The target is the ChsH2 C-terminal OB-fold domain-containing protein from Nevskiaceae, and the binder is a 64-residue minibinder.

Target sequence: MSEPSAPPISKRRSGQVMGGAFVSDPRCVVKGDKVIGVRCAHCRYPTSPPAPWCPACQHREQVEAEFGPGGTVWASTLVQIPVGRWAPPYAMAYIDLDDGPRVIAHLEAPAILAVGTRVNIVGGDDGDLIVRLA

Starting binder sequence: GDYYVRINDPDAEAEADVDGDVVTITVTVGNKSATLIFRDDDPDEPVFLEATVDENGNIAVFLQ

The two are predicted to dock like this:
């Protein structure tokens, strides 16, 4: 049996920090087990946190919407470096909410979750979304 | 797809393990490693990741 072929991977060193200023912007607003965002009035594209215009079709009118509580793990990692107020180890995931959008969240437990795992929003913590295994 | 890992440490290595559409990226510096697992749901598009290594060799890996 031949081994599966390895995909290509490229390493690139970066001296640039790109995301720092964005952490001061409005973050997710959580009401109970839902995250608050918008849907484009034209194409219904969901966004959380809201952008100044629809990322999909550039229409400016957007309507408030709620998303959650259920979603599916799209990606997960265990973070070993302190970022902001979070002391390692802590786990994060990107979650595809059932009605959209894809959101980043902290996991209640400091362990990664497999891709495809079902989760529910349990609340917010100072602008950070918290999810747990469903 | 192609996986591009931007790393702030020249001694770090990155590798990918692909199982169907589930990809595990592992970044290693010395005897320490970190992983990120994700679904590559659009294999025609490249995936960009960033890995950060701190002064103690601890590692964090994120999607961009």
């Amino acid at each position: 049996m031949s081994e599966p072929s390895a995909p290509p991977i490229s390493k690139r060193r970066s001296g640039q920090v790109m995301g720092g200023a964005f952490v001061s912007d409005p973050r997710c607003v959580v009401k109970g087990d839902k995250v608050i965002g918008v849907r484009c009035a034209h194409c219904r594209y969901p966004t959380s946190p809201p952008a100044p215009w629809c990322p999909a079709c550039q229409h400016r009118e957007q309507v408030e919407a709620e998303f959650g509580p259920g979603g599916t793990v799209w990606a997960s990692t265990l973070v070993q470096i302190p970022v902001g107020r979070w002391a390692p180890p802590y786990a994060m995931a990107y979650i595809d909410l059932d009605d959209g959008p894809r959101v980043i969240a902290h996991l209640e437990a400091p362990a990664i979750l497999a891709v495809g795992t079902r989760v529910n929003i349990v609340g917010g913590d100072d602008g950070d979304l918290i999810v747990r295994l469903a | 797809g192609d996986y591009y890992v931007r790393i702030n440490d020249p001694d770090a290595e990155a590798e990918a393990d692909v199982d169907g559409d589930v990809v595990t990226i592992t970044v290693t510096v010395g005897n320490k490693s970190a992983t990120l697992i994700f679904r590559d749901d659009d294999p025609d598009e490249p995936v960009f990741l960033e890995a950060t290594v701190d002064e103690n060799g601890n590692i964090a890996v994120f999607l961009q």

Every structure and every binding effect described here is a computer prediction; none has been measured in a laboratory.

## Variant 1: position 37

The edit is threonine in place of Ile37, on the binder's fourth strand. Ile37 pairs backbone to backbone with the target's Ser76, and its side chain rests against Ser76 and Val115.

Predicted classification: affinity-reducing, by a large margin. The starting design stays the running best. The model finds no placement of this variant that it trusts, so there are no new contacts to read. Threonine is smaller and more polar than isoleucine, and probably fills the space beside Val115 less well.

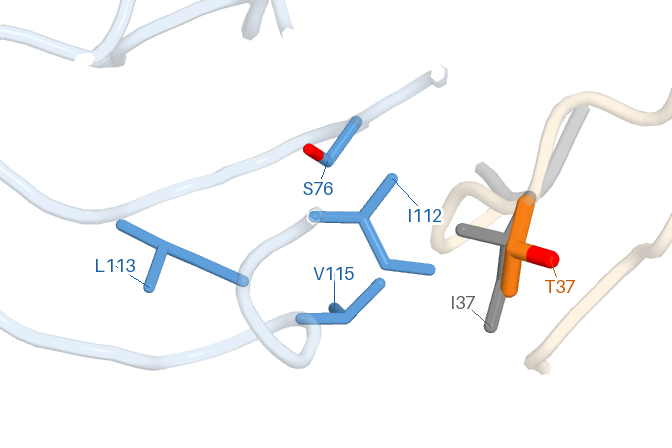
Close-up of threonine in place of Ile37, with the old side chain in gray, the new one in orange and the target's Ser76, Ile112, Leu113 and Val115 in blue. Dashes in these pictures mark polar contacts in a single prediction; only those that persist from model to model count as bonds in the text.

## Variant 2: position 2

The edit is histidine in place of Asp2, at the start of the binder's first strand. Asp2 only grazes the target's Pro8.

Scored against the starting design, the variant gets a predicted verdict of beneficial, by a plain margin. It becomes the running best, and His2 is carried forward. Yet His2 holds no lasting contact with the target, and even the light touch on Pro8 is gone. The edit removes a negative charge, but the contacts don't show why that should help.

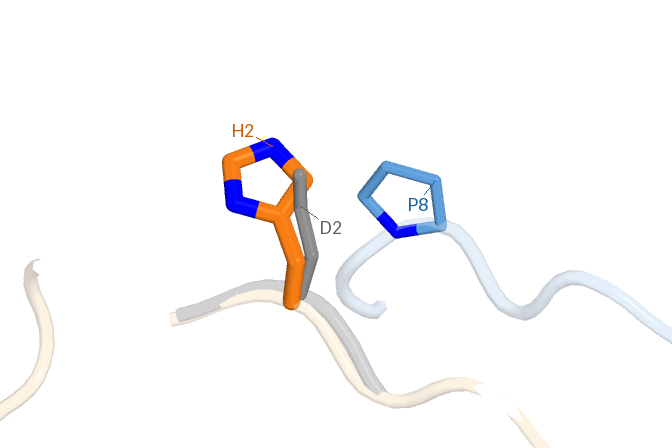
Close-up of histidine in place of Asp2, with the target's Pro8.

## Variant 3: position 36

The edit is glutamine in place of Leu36, on the fourth strand next to Ile37. Leu36 lays its side chain against the target's Thr77.

With glutamine here, the overall complex is predicted to be much more loosely bound than the running best, which stays as it was. The model offers no dependable pose. Glutamine is close to leucine in length but polar, so the likely problem is an amide group put where a greasy side chain had been.

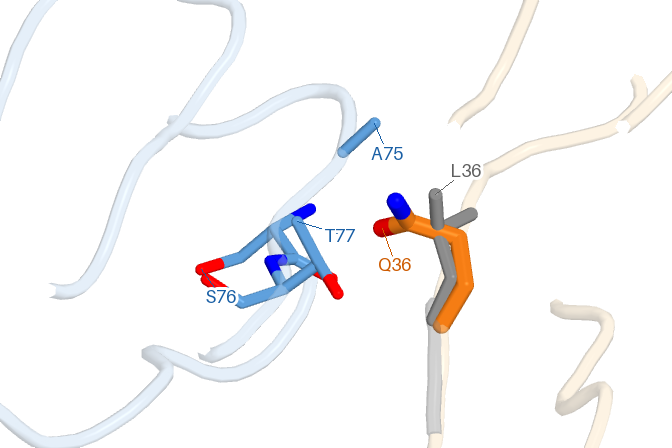
Close-up of glutamine in place of Leu36, the variant laid onto the earlier design's pose, with the target's Ala75, Ser76 and Thr77.

## Variant 4: position 62

The edit is glutamate in place of Phe62, on the sixth strand near the binder's C-terminus. The aromatic ring of Phe62 sits against the target's Val79.

This edit is worth a look, because it is predicted to impair binding to the target severely. The running best is unchanged. No reliable pose comes back, so the fate of the glutamate can't be described. The probable reason is simple: a negative charge is a poor partner for the hydrophobic side chain of Val79.

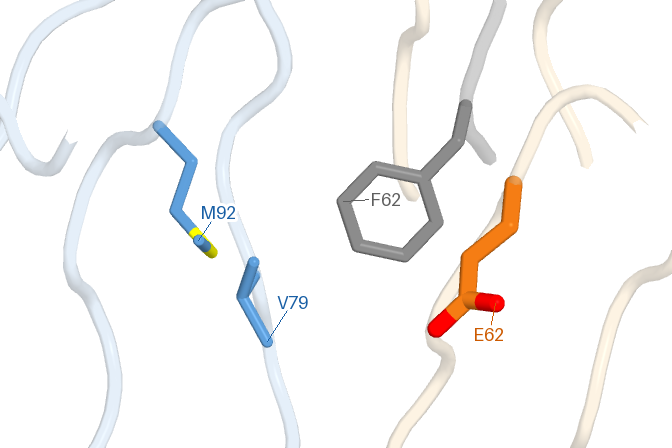
Close-up of glutamate in place of Phe62, with the target's Val79 and Met92.

## Variant 5: position 6

The edit is glutamine in place of Arg6, on the first strand. In the running best, Arg6 makes only slight contact with the target's Gln16.

Under this edit, the interface with the target is predicted to become neither stronger nor weaker, and the running best keeps Arg6. The binder settles a little differently, and Gln6 now brushes the target's Arg12 and Val17. The swap gives up a positive charge, but neither side chain holds the target firmly, which may be why so little changes.

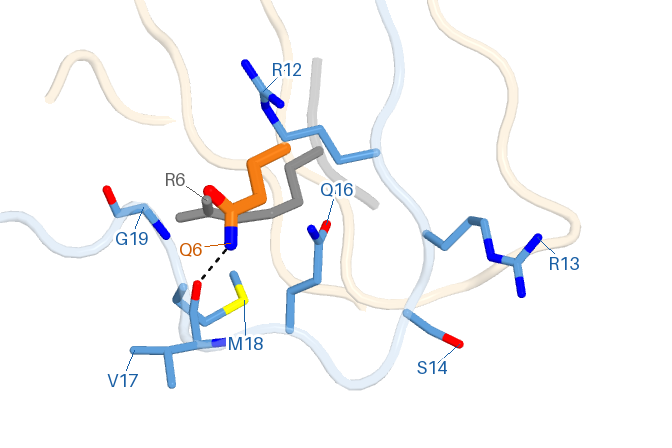
Close-up of glutamine in place of Arg6, with the target's Arg12, Arg13, Ser14, Gln16, Val17, Met18 and Gly19.

## Variant 6: positions 13 and 60

Two edits come together: threonine in place of Glu13, on the second strand, and serine in place of Ala60, on the sixth. Glu13 has no lasting contact with the target. Ala60 rests against the target's Ile81.

Predicted classification: affinity-enhancing, by a plain margin. Both edits are carried forward in the new running best. Thr13 still touches nothing steadily. Ser60 stays against Ile81, and its side chain also hydrogen-bonds to the backbone of Gln80 and Ile81. The pose shifts, and the backbones of Ser33 and Ile59 each gain a hydrogen bond to Gln80. The serine's hydroxyl is a plausible source of the gain, but the pair was not tested apart.

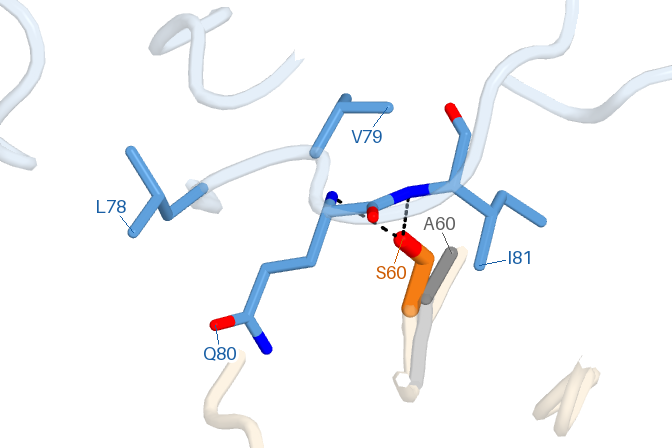
Close-up of serine in place of Ala60, the old binder laid onto the new pose, with the target's Leu78, Val79, Gln80 and Ile81.

## Variant 7: position 34

The edit is lysine in place of Ala34, on the fourth strand. Ala34 just reaches the target's Gln80.

Scored against the running best, the variant gets a predicted verdict of detrimental, by a large margin, and Ala34 stays. The model gives no pose worth trusting. Lysine is long and charged where alanine is small and neutral, so crowding, the new charge or both may be to blame.

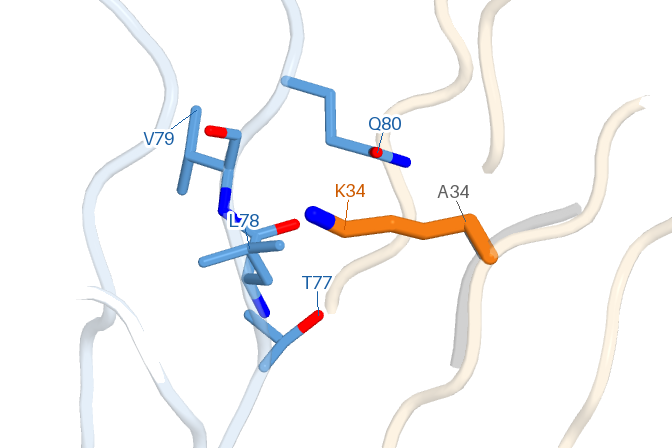
Close-up of lysine in place of Ala34, the variant laid onto the earlier design's pose, with the target's Thr77, Leu78, Val79 and Gln80.

## Variant 8: position 38

The edit is tyrosine in place of Phe38, on the fourth strand. Phe38 packs its ring against the target's Ala75.

With tyrosine here, the overall complex is predicted to be just as tightly bound, and the running best keeps Phe38. Tyr38 still lies on Ala75. The pose moves somewhat: Ile37 now also meets the target's Ala114, and Phe62 reaches Ile81. Tyrosine keeps the aromatic ring and adds only a hydroxyl, which probably explains why the change is tolerated.

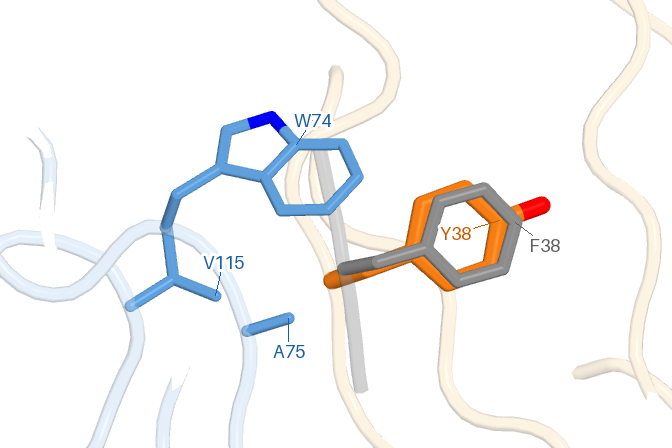
Close-up of tyrosine in place of Phe38, with the target's Trp74, Ala75 and Val115.

## Variant 9: position 62 again

The edit is once more glutamate in place of Phe62, now in a binder that also carries Thr13 and Ser60. Phe62 still sits against the target's Val79.

The repeat is worth a look, because it is predicted to impair binding to the target, again by a large margin. The running best stands. As before, no dependable pose emerges. The added hydrogen bonds nearby don't rescue the edit, which fits the idea that a charge is unwelcome beside Val79.

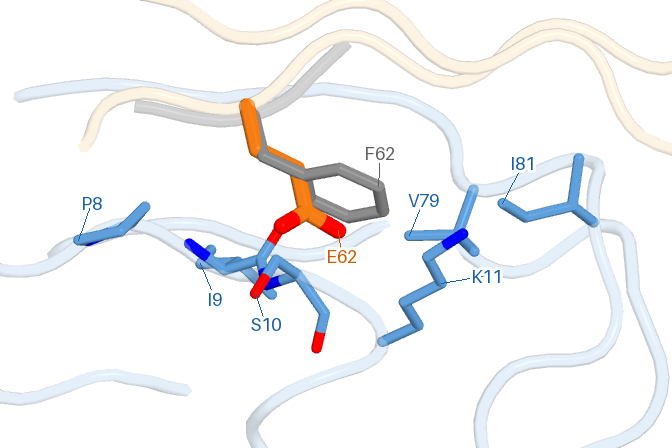
Close-up of glutamate in place of Phe62, the variant laid onto the earlier design's pose, with the target's Pro8, Ile9, Ser10, Lys11, Val79 and Ile81.

## Variant 10: position 64

The edit is threonine in place of Gln64, the binder's last residue, in a loop. Gln64 has no lasting contact with the target.

Under this edit, the interface with the target is predicted to become neither stronger nor weaker, and Gln64 remains in the running best. Thr64 makes no steady contact either, though the pose shifts a little. A side chain that isn't holding the target has little to lose when it is shortened.

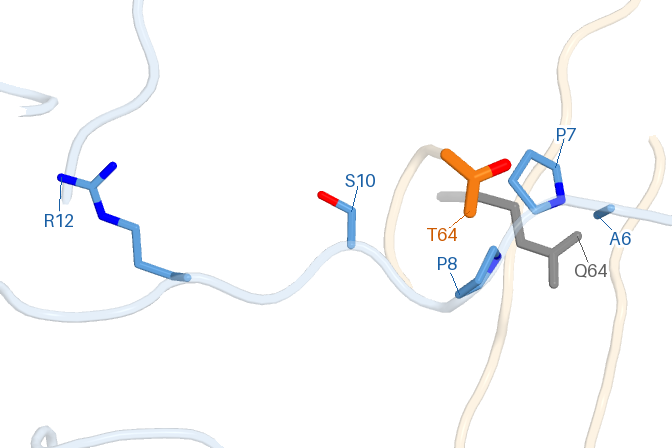
Close-up of threonine in place of Gln64, with the target's Ala6, Pro7, Pro8, Ser10 and Arg12.

## Variant 11: positions 33 and 64

Two edits come together: arginine in place of Ser33, on the fourth strand, and leucine in place of Gln64, at the C-terminus. Ser33 hydrogen-bonds to the target's Gln80 through its backbone; Gln64 has no steady contact.

Predicted classification: affinity-neutral. Neither edit is kept. Arg33 makes the same backbone bond to Gln80, and Leu64 stays free of the target, while the pose shifts. A bond made by the backbone can survive a change of side chain, which likely accounts for the calm at position 33.

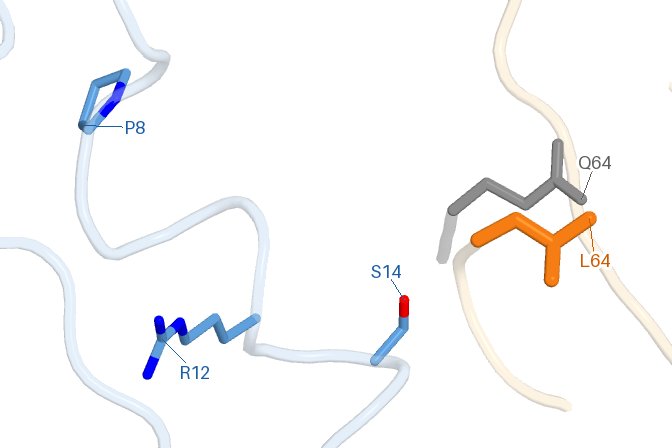
Close-up of leucine in place of Gln64, with the target's Pro8, Arg12 and Ser14.

## Variant 12: positions 34 and 50

Two edits come together: aspartate in place of Ala34, on the fourth strand, and arginine in place of Glu50, on the fifth. Ala34 lightly touches the target's Gln80, and Glu50 has no lasting contact.

Scored against the running best, the pair gets a predicted verdict of detrimental, by a plain margin, and neither edit is kept. Asp34 does gain a hydrogen bond to Gln80, while Arg50 touches nothing steadily. The contacts don't explain the loss, and the two edits can't be separated. One added hydrogen bond evidently doesn't guarantee a better prediction.

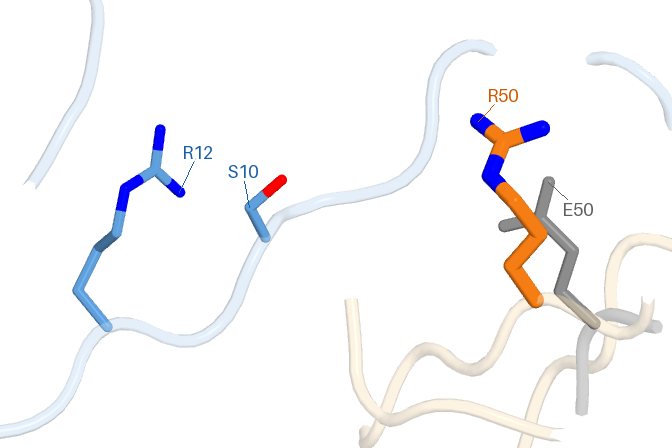
Close-up of arginine in place of Glu50, with the target's Ser10 and Arg12.

## Variant 13: position 52

The edit is isoleucine in place of Thr52, on the fifth strand. Thr52 rests against the target's Ile81.

With isoleucine here, the overall complex is predicted to be more tightly bound, by a plain margin. This is the new running best, and Ile52 is carried forward. Ile52 keeps the contact with Ile81, Phe62 now reaches Ile81 too, and Arg6 lies against the target's Arg12. Isoleucine is larger and greasier than threonine, so it probably suits a hydrophobic partner better.

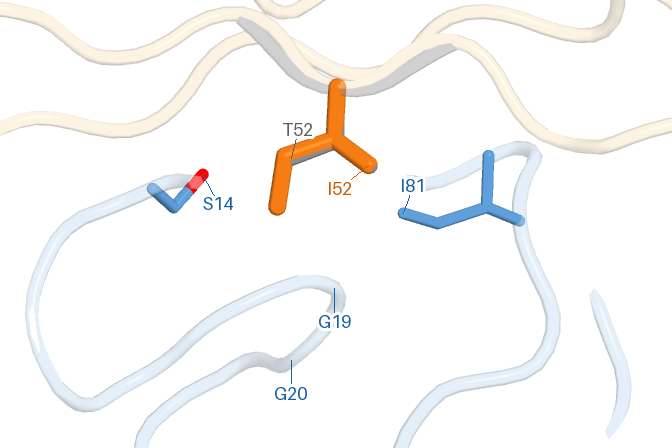
Close-up of isoleucine in place of Thr52, the old binder laid onto the new pose, with the target's Ser14, Gly19, Gly20 and Ile81.

## Variant 14: positions 34 and 54

Two edits come together: serine in place of Ala34, on the fourth strand, and arginine in place of Asp54, on the fifth. Ala34 grazes the target's Gln80, and Asp54 packs against Ile81.

The pair is worth a look, because it is predicted to impair binding to the target by a large margin. The running best keeps both old residues. No trustworthy pose results. Arginine reverses the charge at position 54 and is much bulkier, so it may be the heavier blow, but nothing here isolates it from the serine.

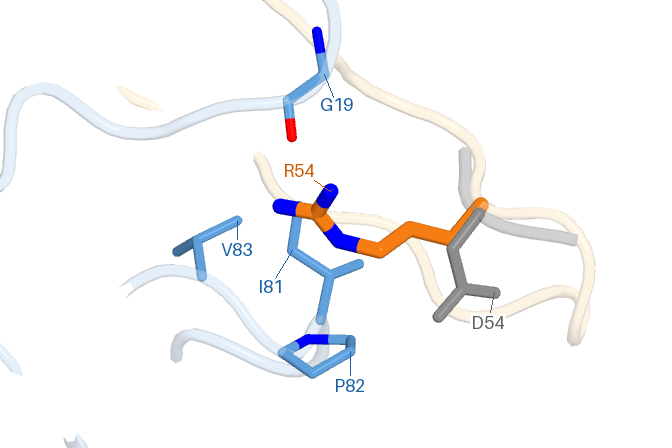
Close-up of arginine in place of Asp54, the variant laid onto the earlier design's pose, with the target's Gly19, Ile81, Pro82 and Val83.

## Variant 15: positions 13 and 56

Two edits come together: glutamate in place of Thr13, which restores the starting residue, and aspartate in place of Asn56, in a loop. Neither old residue has a lasting contact with the target.

Under these edits, the interface with the target is predicted to become neither stronger nor weaker, and the running best keeps Thr13 and Asn56. Glu13 and Asp56 also stay out of steady contact. Both positions seem to lie too far from the target's grip to matter much.

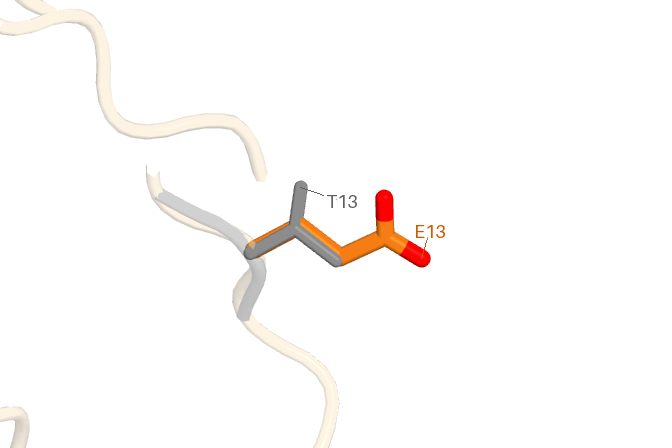
Close-up of glutamate in place of Thr13, the old binder laid onto the new pose, with no target residue close enough to be drawn.

## Variant 16: positions 5 and 61

Two edits come together: leucine in place of Val5, on the first strand, and threonine in place of Val61, on the sixth. Val5 has no steady contact in the running best. Val61 hydrogen-bonds to the target's Thr77 through its backbone.

Predicted classification: affinity-reducing, by a large margin. Neither edit is kept. The model has no confidence in any pose, so it can't be said whether the bond to Thr77 survives. The old contacts don't show which edit does the harm, or why.

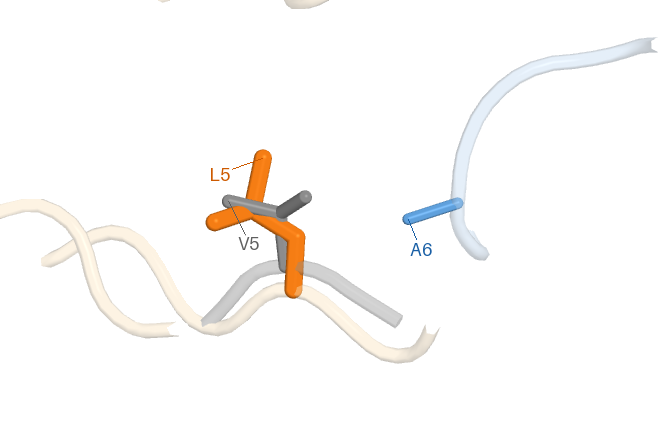
Close-up of leucine in place of Val5, the variant laid onto the earlier design's pose, with the target's Ala6.

## Variant 17: positions 36 and 39

Two edits come together on the fourth strand: isoleucine in place of Leu36 and lysine in place of Arg39. Leu36 packs against the target's Thr77. Arg39 makes backbone hydrogen bonds with Trp74 and rests on Val115.

Scored against the running best, the pair gets a predicted verdict of inconsequential, and neither edit is kept. Ile36 still covers Thr77. Lys39 keeps the backbone bonds and the contact with Val115, and also lies against Trp74. Each swap preserves the character of the side chain, greasy at 36 and positive at 39, which probably explains the even result.

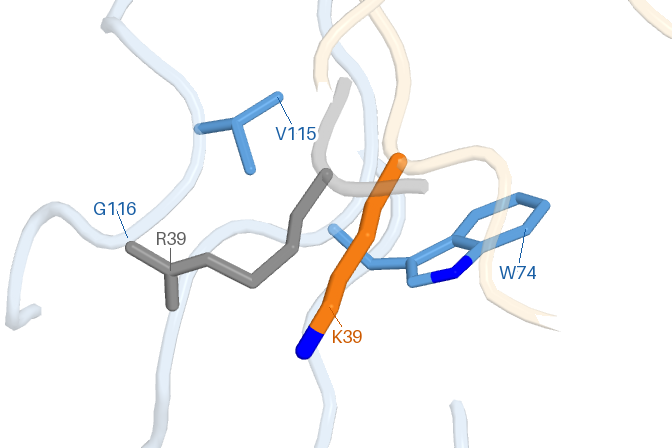
Close-up of lysine in place of Arg39, with the target's Trp74, Val115 and Gly116.

## Variant 18: position 13

The edit is aspartate in place of Thr13, on the second strand. Thr13 has no lasting contact with the target.

With aspartate here, the overall complex is predicted to be just as tightly bound, and Thr13 stays. Asp13 touches nothing steadily. The pose shifts, and Arg39 now packs on Trp74 and forms a salt bridge with the target's Asp96, but it also sits near the like charge of Arg102. That mix of attraction and repulsion may partly cancel out.

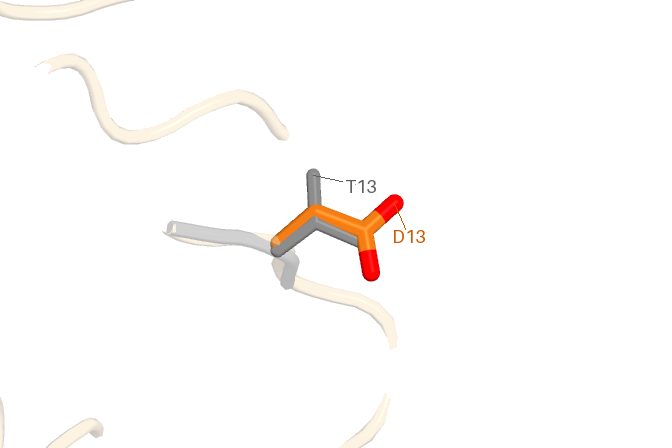
Close-up of aspartate in place of Thr13, the old binder laid onto the new pose, with no target residue close enough to be drawn.

## The final design

The overall best is the binder from variant 13. It differs from the start by His2, Thr13, Ile52 and Ser60, and is predicted to bind far better than the starting design.

Final binder sequence: GHYYVRINDPDATAEADVDGDVVTITVTVGNKSATLIFRDDDPDEPVFLEAIVDENGNISVFLQ

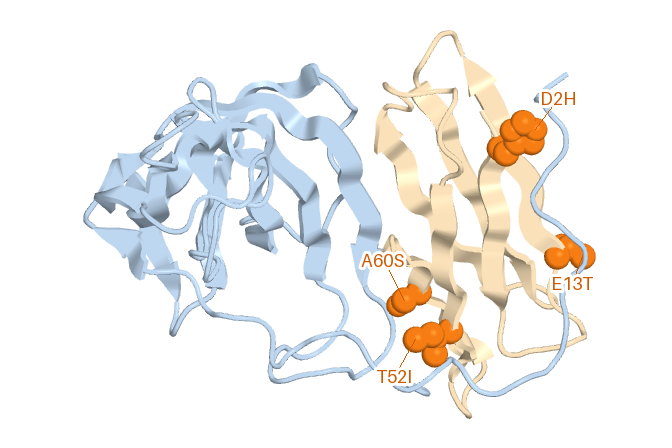
The whole final complex, with the target in pale blue, the binder in pale orange and the side chains that differ from the start as orange spheres.

## What this target wants from a binder

The predictions favor a binder whose fourth and sixth strands line the target's stretch from Trp74 to Ile81. Position 37 wants a greasy side chain against Val115, and threonine fails there. Position 36 wants one over Thr77: leucine serves, isoleucine seems to, and glutamine doesn't. Position 38 accepts phenylalanine or tyrosine. Position 62 wants its aromatic ring against Val79 and Ile81, and glutamate fails there twice.

Around Ile81, isoleucine at 52 is favored over threonine. Serine at 60 looks useful for its hydrogen bonds to the target's backbone, though it arrived together with Thr13. Position 39 suits a positive side chain, arginine or probably lysine, alongside its backbone bonds to Trp74. Asp41, which pairs with Arg102, and Leu63, which lies on Trp74 and Tyr94, were never varied, so their importance is only inferred from their contacts.

Position 34 is best left as alanine: lysine fails alone, while aspartate and serine fail only in company. Caution also fits Asp54, Val5 and Val61, whose edits came in losing pairs. Positions 6, 13 and 64 look forgiving. Histidine at 2 is favored for reasons the contacts don't reveal.

Above all, the predictions advise against putting charge or polarity where a greasy side chain meets the target, and against counting on a single new hydrogen bond to make up for other losses.